# A helical minibinder against a DUF2911 domain

A proline on one of the target's strands marked this binding site, offering a nonpolar ring among strand side chains and glycine-containing loops. The target was a DUF2911 domain-containing protein from unclassified Acidobacteriota, possibly one domain of the full protein. All structures and binding outcomes here came from computation, and none was measured.

Target sequence: MMMKRIAIAAVACGLAAPAFAQNNLRDEVTATVAGKAVAIEYGRPSLKGRDMLAQADIGKPWRMGADAATSLKTEADLTFGAVSVPKGEYILKATKVADNQWQLNVLSKADNSKVADIPLTASKLDTSQETFTIDLKGDKEKGEFSMAWGSTALKASFTGK

Starting binder, 84 residues: QEEEKEEEEGGGFSEEELREMEEYLKTQLRRQWAILLVLNEMAEEAEDNPKIRKELVREYKKLQPIFNITQQAYYKVMEKLAGQ

Predicted structure:
């Protein structure tokens, strides 16, 4: 069964359409794991000549996007190796912990308290990813989270139940 | 004679000492994170062996707070260096 990847379907609805409504790219990526929905909604900034993740400061949580916070909604209880994220709604951030070492931070949407920090596997991209991109894949109970920007790709595998 | 008091004003670290601490803590962060990453991968790979998986999760949970403390120490050293 092919996983659905939702591309932005932006339809301009008029000549007087505000140019500023077209300036903020946001996307929602979804997957099904164990028959349950997992969705991330995020902003998609461009590098504009900088390799942002490679140049990121160690220890500064980053919103994983632009403008409004990056959100995770999951109907499944997720397990990323040794780390559990119960079903619910969360805010996601990413923190560089050392060169080529990143963690995915899961925060409570209600009070921003830390729920989990998930190790991310880093790899280098030969072709720069200009626009920040998050992807989710699901196959039965298994899933994969990934994100890419500039020369950096980060991944984490998970299971849902 | 009884005036062997350490100066608290100078009880901060010199820039050279802070740079040595920075390198030490950075090295510890790399090592500890690598262990956390491998433990996480091993726990994922052990999904069909709950006893082994439970032990791997336990070891991960033991190291995680140590990494967090090392990370906090690193940030404080970097904050002090930025104030130089």
């Amino acid at each position: 069964m092919m996983m659905k990847r939702i591309a932005i379907a932006a339809v301009a609805c008029g000549l007087a359409a505000p140019a500023f409504a077209q300036n903020n790219l946001r996307d929602e990526v979804t997957a099904t794991v164990a028959g349950k929905a997992v969705a991330i909604e995020y902003g998609r900034p461009s590098l504009k000549g900088r390799d942002m993740l490679a140049q990121a400061d160690i220890g500064k949580p980053w919103r994983m996007g632009a403008d409004a916070a990056t959100s995770l909604k999951t109907e499944a209880d997720l397990t990323f190796g040794a780390v559990s994220v119960p079903k619910g709604e969360y805010i996601l951030k990413a923190t560089k912990v050392a060169d080529n070492q990143w963690q995915l931070n899961v925060l409570s949407k209600a009070d921003n308290s830390k729920v989990a920090d998930i190790p991310l596997t880093a790899s280098k991209l030969d072709t720069s990813q200009e626009t920040f991109t998050i992807d989710l894949k699901g196959d039965k109970e298994k899933g994969e989270f990934s994100m890419a920007w500039g020369s950096t790709a980060l991944k984490a595998s998970f299971t849902g139940k | 004679q009884e005036e062997e008091k350490e100066e608290e004003e100078g009880g901060g670290f010199s820039e050279e000492e802070l740079r040595e601490m920075e390198e030490y803590l950075k090295t510890q962060l790399r090592r500890q994170w690598a262990i956390l990453l491998v433990l996480n991968e091993m726990a994922e790979e052990a999904e069909d062996n709950p006893k082994i998986r439970k032990e791997l999760v336990r070891e991960y949970k033991k190291l995680q707070p140590i990494f967090n403390i090392t990370q906090q120490a690193y940030y404080k050293v970097m904050e002090k260096l930025a104030g130089q």

The binder met the site with two helices. Each round altered the best design so far, the incumbent, and was compared with it. Residues belong to the binder unless marked as the target's.

Round 1. The substitutions were L37M and Q71F. L37, on helix 1, lay against target P119, while Q71, on helix 2, only grazed target T95 and Q103. The interface was predicted to become stronger, and the variant became the incumbent. M37 touched target P119 and T121, and F71 settled against target I58, G59 and V97. Covering that nonpolar patch with a ring plausibly outweighed the loss of a salt bridge and a hydrogen bond elsewhere, though either substitution could have contributed.

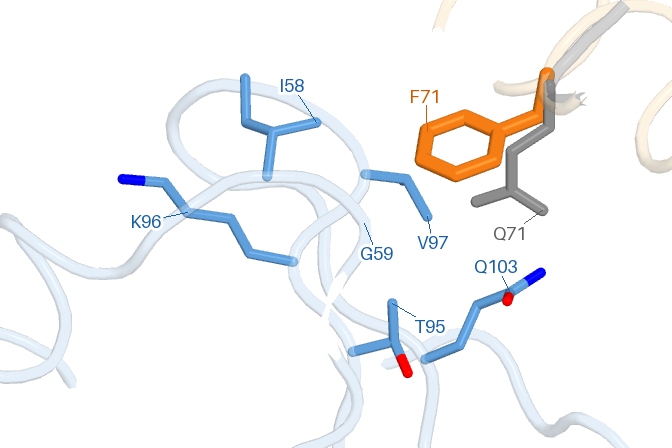
Q71F near target I58, G59, T95 and V97, with the old side chain gray, the new one orange and target residues blue. The close-ups each come from a single predicted structure, whose polar contacts are dashed; the text goes by what most predictions agree on, which may be fewer bonds.

Round 2. N40K was paired with Y60W. N40, on helix 1, touched target G81 and hydrogen-bonded to the backbone of target A82; Y60, on helix 2, covered target A82 and V83. According to the prediction, the pair made the binder far worse at holding the target, and the incumbent stayed. No reliable bound arrangement emerged. Both replacements were larger and may have crowded this loop.

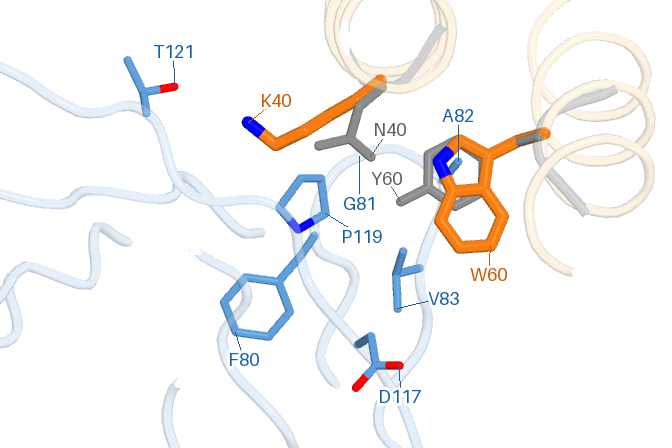
N40K and Y60W, laid onto the incumbent's pose, near target F80 to V83 and P119.

Round 3. V57S and Y75E altered helix 2, where V57 rested on target A82 and Y75 on target G59. The variant fell far below the incumbent in modelled binding and was dropped. S57 added a hydrogen bond to the target A82 backbone, but E75 scarcely reached target G59. R53 lost its bond to target G81, and F71 left target V97. The new polar contact apparently could not repay weaker nonpolar packing.

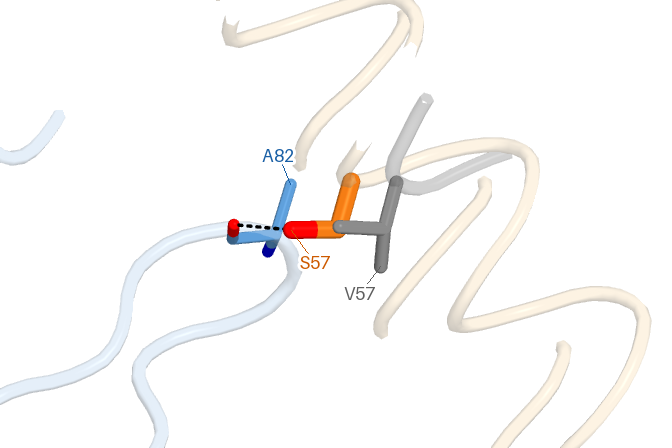
V57S beside target A82.

Round 4. A43V came with Y60N. A43, on helix 1, touched target A82, and Y60 spanned target A82 and V83. The predicted interface became much weaker, so neither was kept. V43 reached target G81 as well as A82, but N60 lost target V83, and R53 again lost its hydrogen bond. Removing the aromatic ring was a likely cost, although the bulkier valine may have shared the blame.

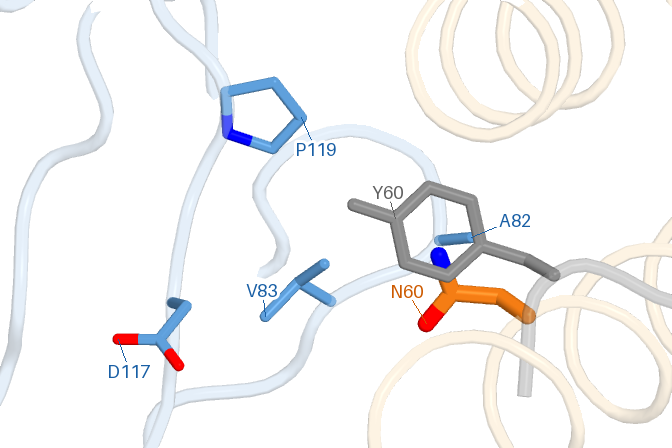
Y60N with target A82, V83, D117 and P119.

Round 5. L29A and W33F both fell on helix 1. L29 had no persistent target contact, whereas W33 lay across target V97, Q101, W102, Q103 and P119. The prediction made this binder better at holding the target, and it became the incumbent. F33 kept all those neighbours, and A29 stayed clear. R30 gained contact with target A98 and a backbone hydrogen bond to target Q101, while N40 replaced M37 against target P119. Smaller side chains may have let the helix seat better.

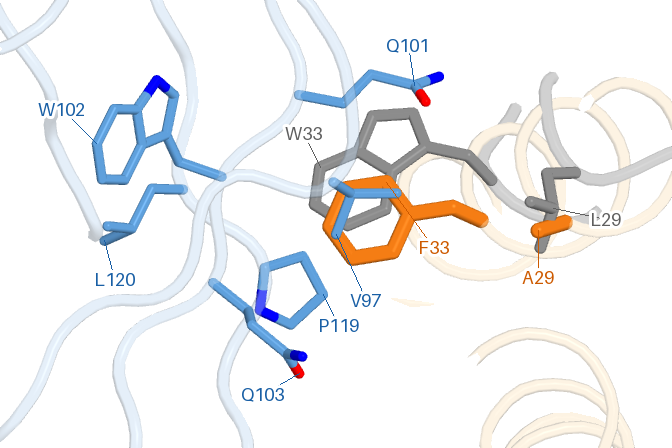
W33F and L29A with target V97, Q101, W102, Q103 and P119.

Round 6. The substitutions were D48V and R53W. D48, in the loop between the helices, made no lasting target contact; R53, on helix 2, hydrogen-bonded to the backbone of target G81. In predicted binding the variant roughly matched the incumbent, which stayed. V48 remained off the target and W53 kept the bond. Tryptophan also carries an NH donor, suggesting that this position did not need a positive charge.

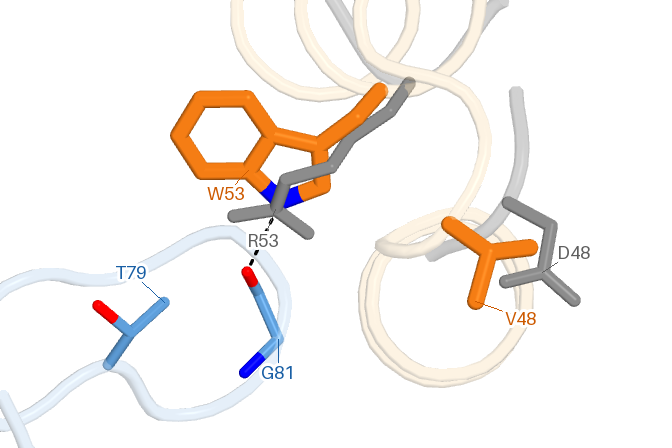
R53W and D48V, shown with target T79 and G81.

Round 7. E44A was combined with Y75N. E44, on helix 1, brushed target G81 and S157, and Y75 rested on target G59. Under these substitutions the modelled interface became stronger, and both were carried forward. A44 still brushed target G81, N75 stayed against target G59, and neighbouring Y74 gained contact with target I58. A compact, neutral residue at 75 may have let the helix approach that loop, though removing the charge of E44 could also have helped.

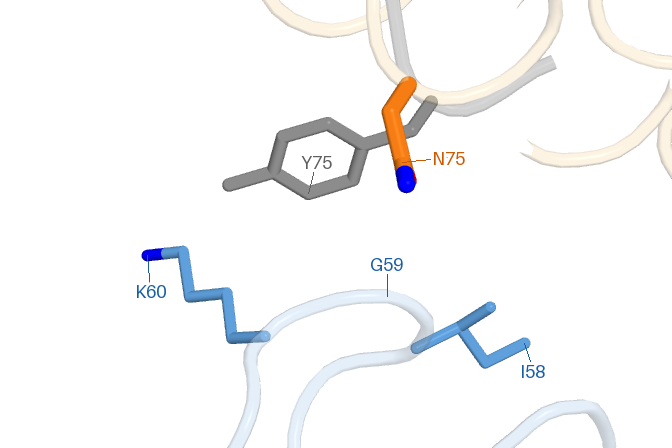
Y75N beside target I58, G59 and K60.

Round 8. D48V returned, with Y60H. D48 was away from the interface, while Y60 now covered target A82, V83 and P119. According to the prediction, the binder became worse at holding the target, and the variant was discarded. H60 retained only target A82, and Q64 lost a hydrogen bond to the target D117 backbone. Since V48 again made no steady contact, the smaller, more polar ring was the likelier cause.

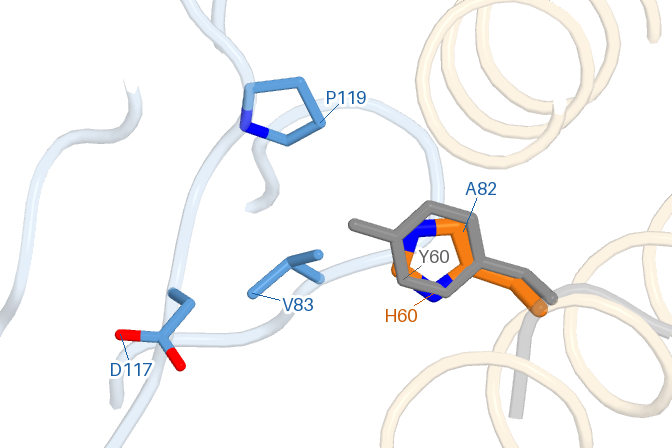
Y60H with target A82, V83, D117 and P119.

Round 9. F33A and N40Y altered helix 1. F33 covered target V97, Q101 to Q103 and P119; N40 hydrogen-bonded to the backbone of target F80 and A82 and touched target G81 and P119. The variant badly underperformed the incumbent in the prediction and was rejected. It had no dependable bound pose. Either removing the broadly packed ring or replacing a small hydrogen-bonding amide with a bulky ring could have caused this.

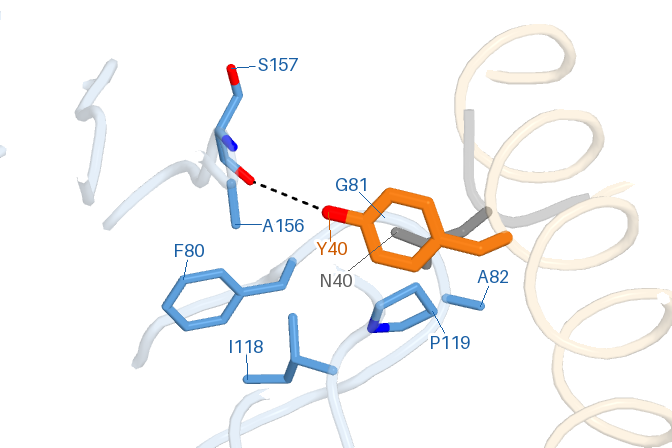
N40Y near target F80, G81, A82 and P119.

Round 10. F67L and F71L replaced two rings on helix 2. F67 touched target V97, and F71 touched target I58, G59, T95 and V97. The interface was predicted to be neither stronger nor weaker, so the incumbent remained. Both leucines kept target V97, and L71 kept target G59. K26 took up contact with target I58, perhaps compensating for the smaller L71. Nonpolar bulk seemed sufficient here without aromatic rings.

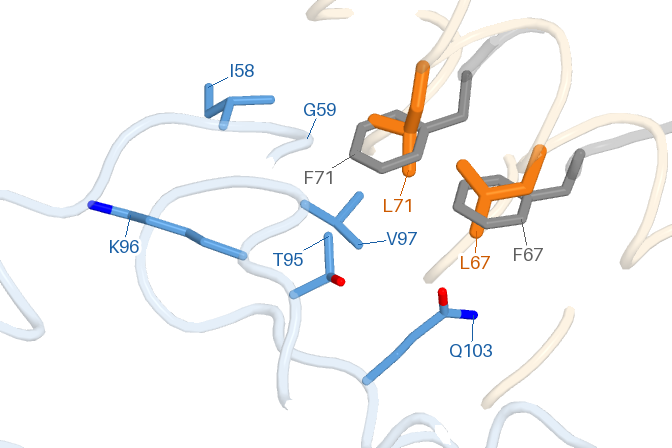
F71L and F67L with target I58, G59, T95 and V97.

Round 11. R53W was paired with Y60F. R53 bonded to the target G81 backbone, and Y60 lay over target A82, V83 and P119. The prediction left the binder no better or worse at holding the target, and neither was adopted. W53 and F60 preserved those contacts, and E47 regained a salt bridge to target K142. Position 60 therefore appeared to depend on its ring rather than its hydroxyl.

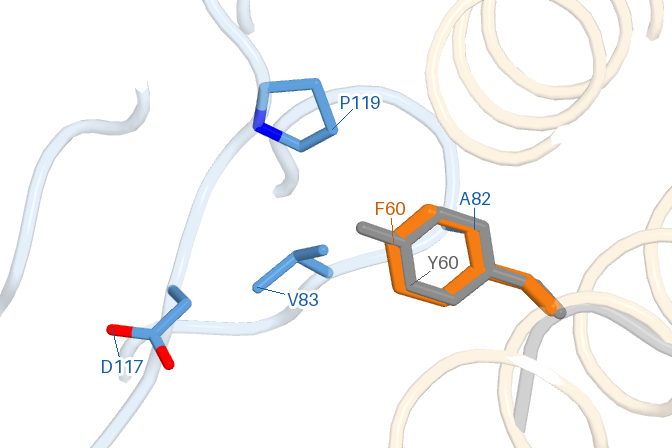
Y60F with target A82, V83, D117 and P119.

Round 12. The substitutions were A43G and F67M. A43 sat against target G81 and A82, and F67 against target V97. Modelled binding fell below that of the incumbent, which stayed. G43 hardly met the loop, and M67 left target V97 and merely skimmed target Q103. R30, F33 and V57 also lost contacts. Thinner packing on both helices was a plausible cause, and glycine may also have loosened helix 1.

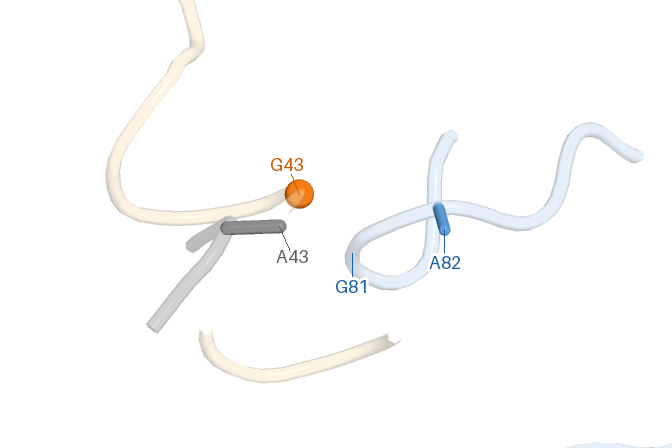
A43G beside target G81 and A82.

Round 13. L36F and A43L enlarged two residues on helix 1. L36 had grazed target P119, and A43 had rested on target G81 and A82. The predicted interface became weaker, and the pair was set aside. F36 lay against target P119 and L43 kept the loop contacts, but N40 lost target G81, P119 and its bond to target A82. Added bulk on either side had probably displaced the asparagine.

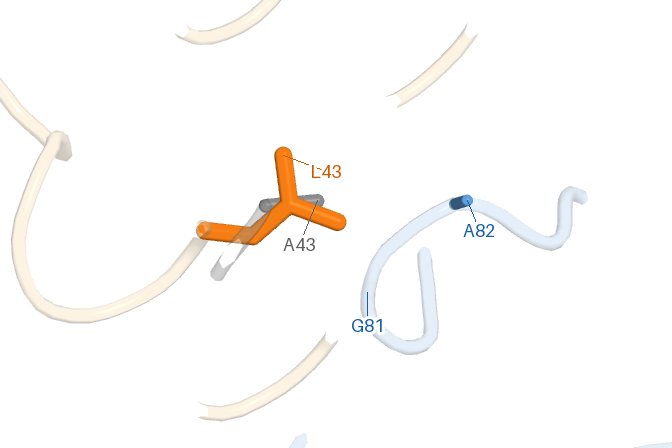
A43L beside target G81 and A82.

Round 14. L36Y came with N75H. L36 lay at the fringe of target P119, and N75 touched target G59. According to the prediction, the binder became far worse at holding the target, so the incumbent stood. Y36 met target P119 and hydrogen-bonded to the target D117 backbone, and H75 kept target G59. However, Y60 lost target P119 and F33 lost target Q103. A ring at 36 may have competed with these neighbours, though the contacts did not explain so large a drop.

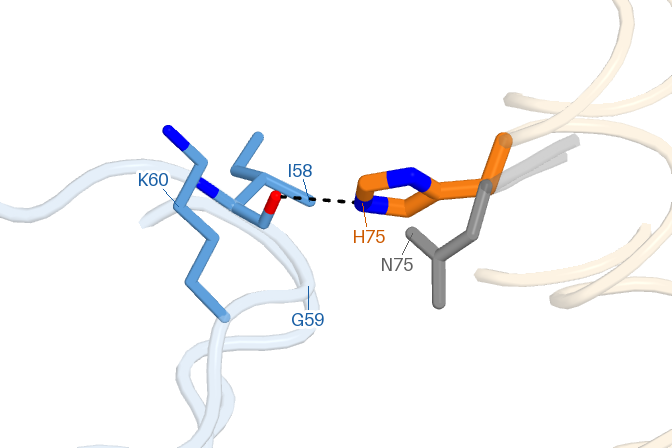
N75H beside target I58, G59 and K60.

Round 15. K26M and A29K altered helix 1, where K26 brushed target I58 and A29 brushed target V97. The variant about equalled the incumbent in predicted binding and was not retained. M26 skimmed target I58 and A98, while K29 lay against target V97 and hydrogen-bonded to its backbone. Such a bond at the interface edge may have gained little over bonding to water.

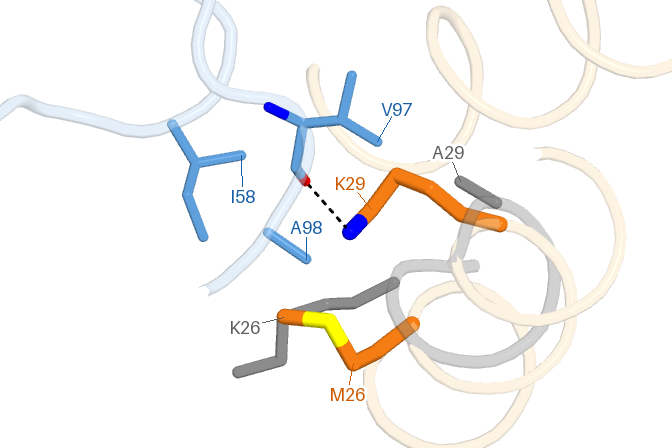
A29K and K26M with target I58, V97 and A98.

Round 16. K26E was combined with Y74R. K26 lightly touched target I58, and Y74, on helix 2, rested against it. The modelled interface became neither stronger nor weaker, and the incumbent remained. E26 made no steady contact, while R74 kept target I58 and added a hydrogen bond to its backbone. Arginine's long aliphatic stem probably stood in for the ring.

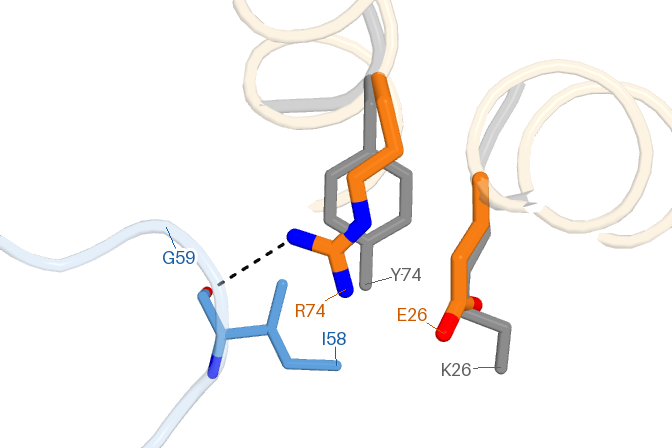
Y74R and K26E with target I58 and G59.

The best design overall was the round 7 variant, carrying L29A, W33F, L37M, E44A, Q71F and Y75N. Its predicted binding was far better than that of the start, and its interface was modelled with confidence.

Final sequence: QEEEKEEEEGGGFSEEELREMEEYLKTQARRQFAILMVLNEMAAEAEDNPKIRKELVREYKKLQPIFNITFQAYNKVMEKLAGQ

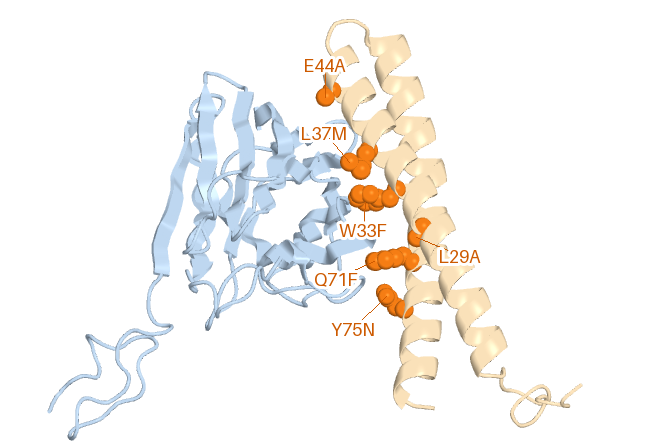
The final complex, with the target pale blue, the binder pale orange and side chains differing from the start as orange spheres.

The predictions favored a binder that covered the target's nonpolar patches and hydrogen-bonded to its exposed backbone. They favored phenylalanine at 33, between target V97 and P119, and tyrosine or phenylalanine at 60, over target A82, V83 and P119. Phenylalanine or leucine suited 67 and 71 near target V97. Around the target G81 loop, they favored asparagine at 40, alanine at 43, valine at 57 and a hydrogen-bond donor at 53. Compact, neutral asparagine suited 75, while 26, 29, 48 and 74 appeared tolerant.

Variants with rings at 36, larger residues at 40, or anything tried other than alanine at 43 fared worse in the predictions. So did those with a smaller polar residue or tryptophan at 60, or glutamate or histidine at 75. Because substitutions always came in pairs, these single-position preferences remained inferences.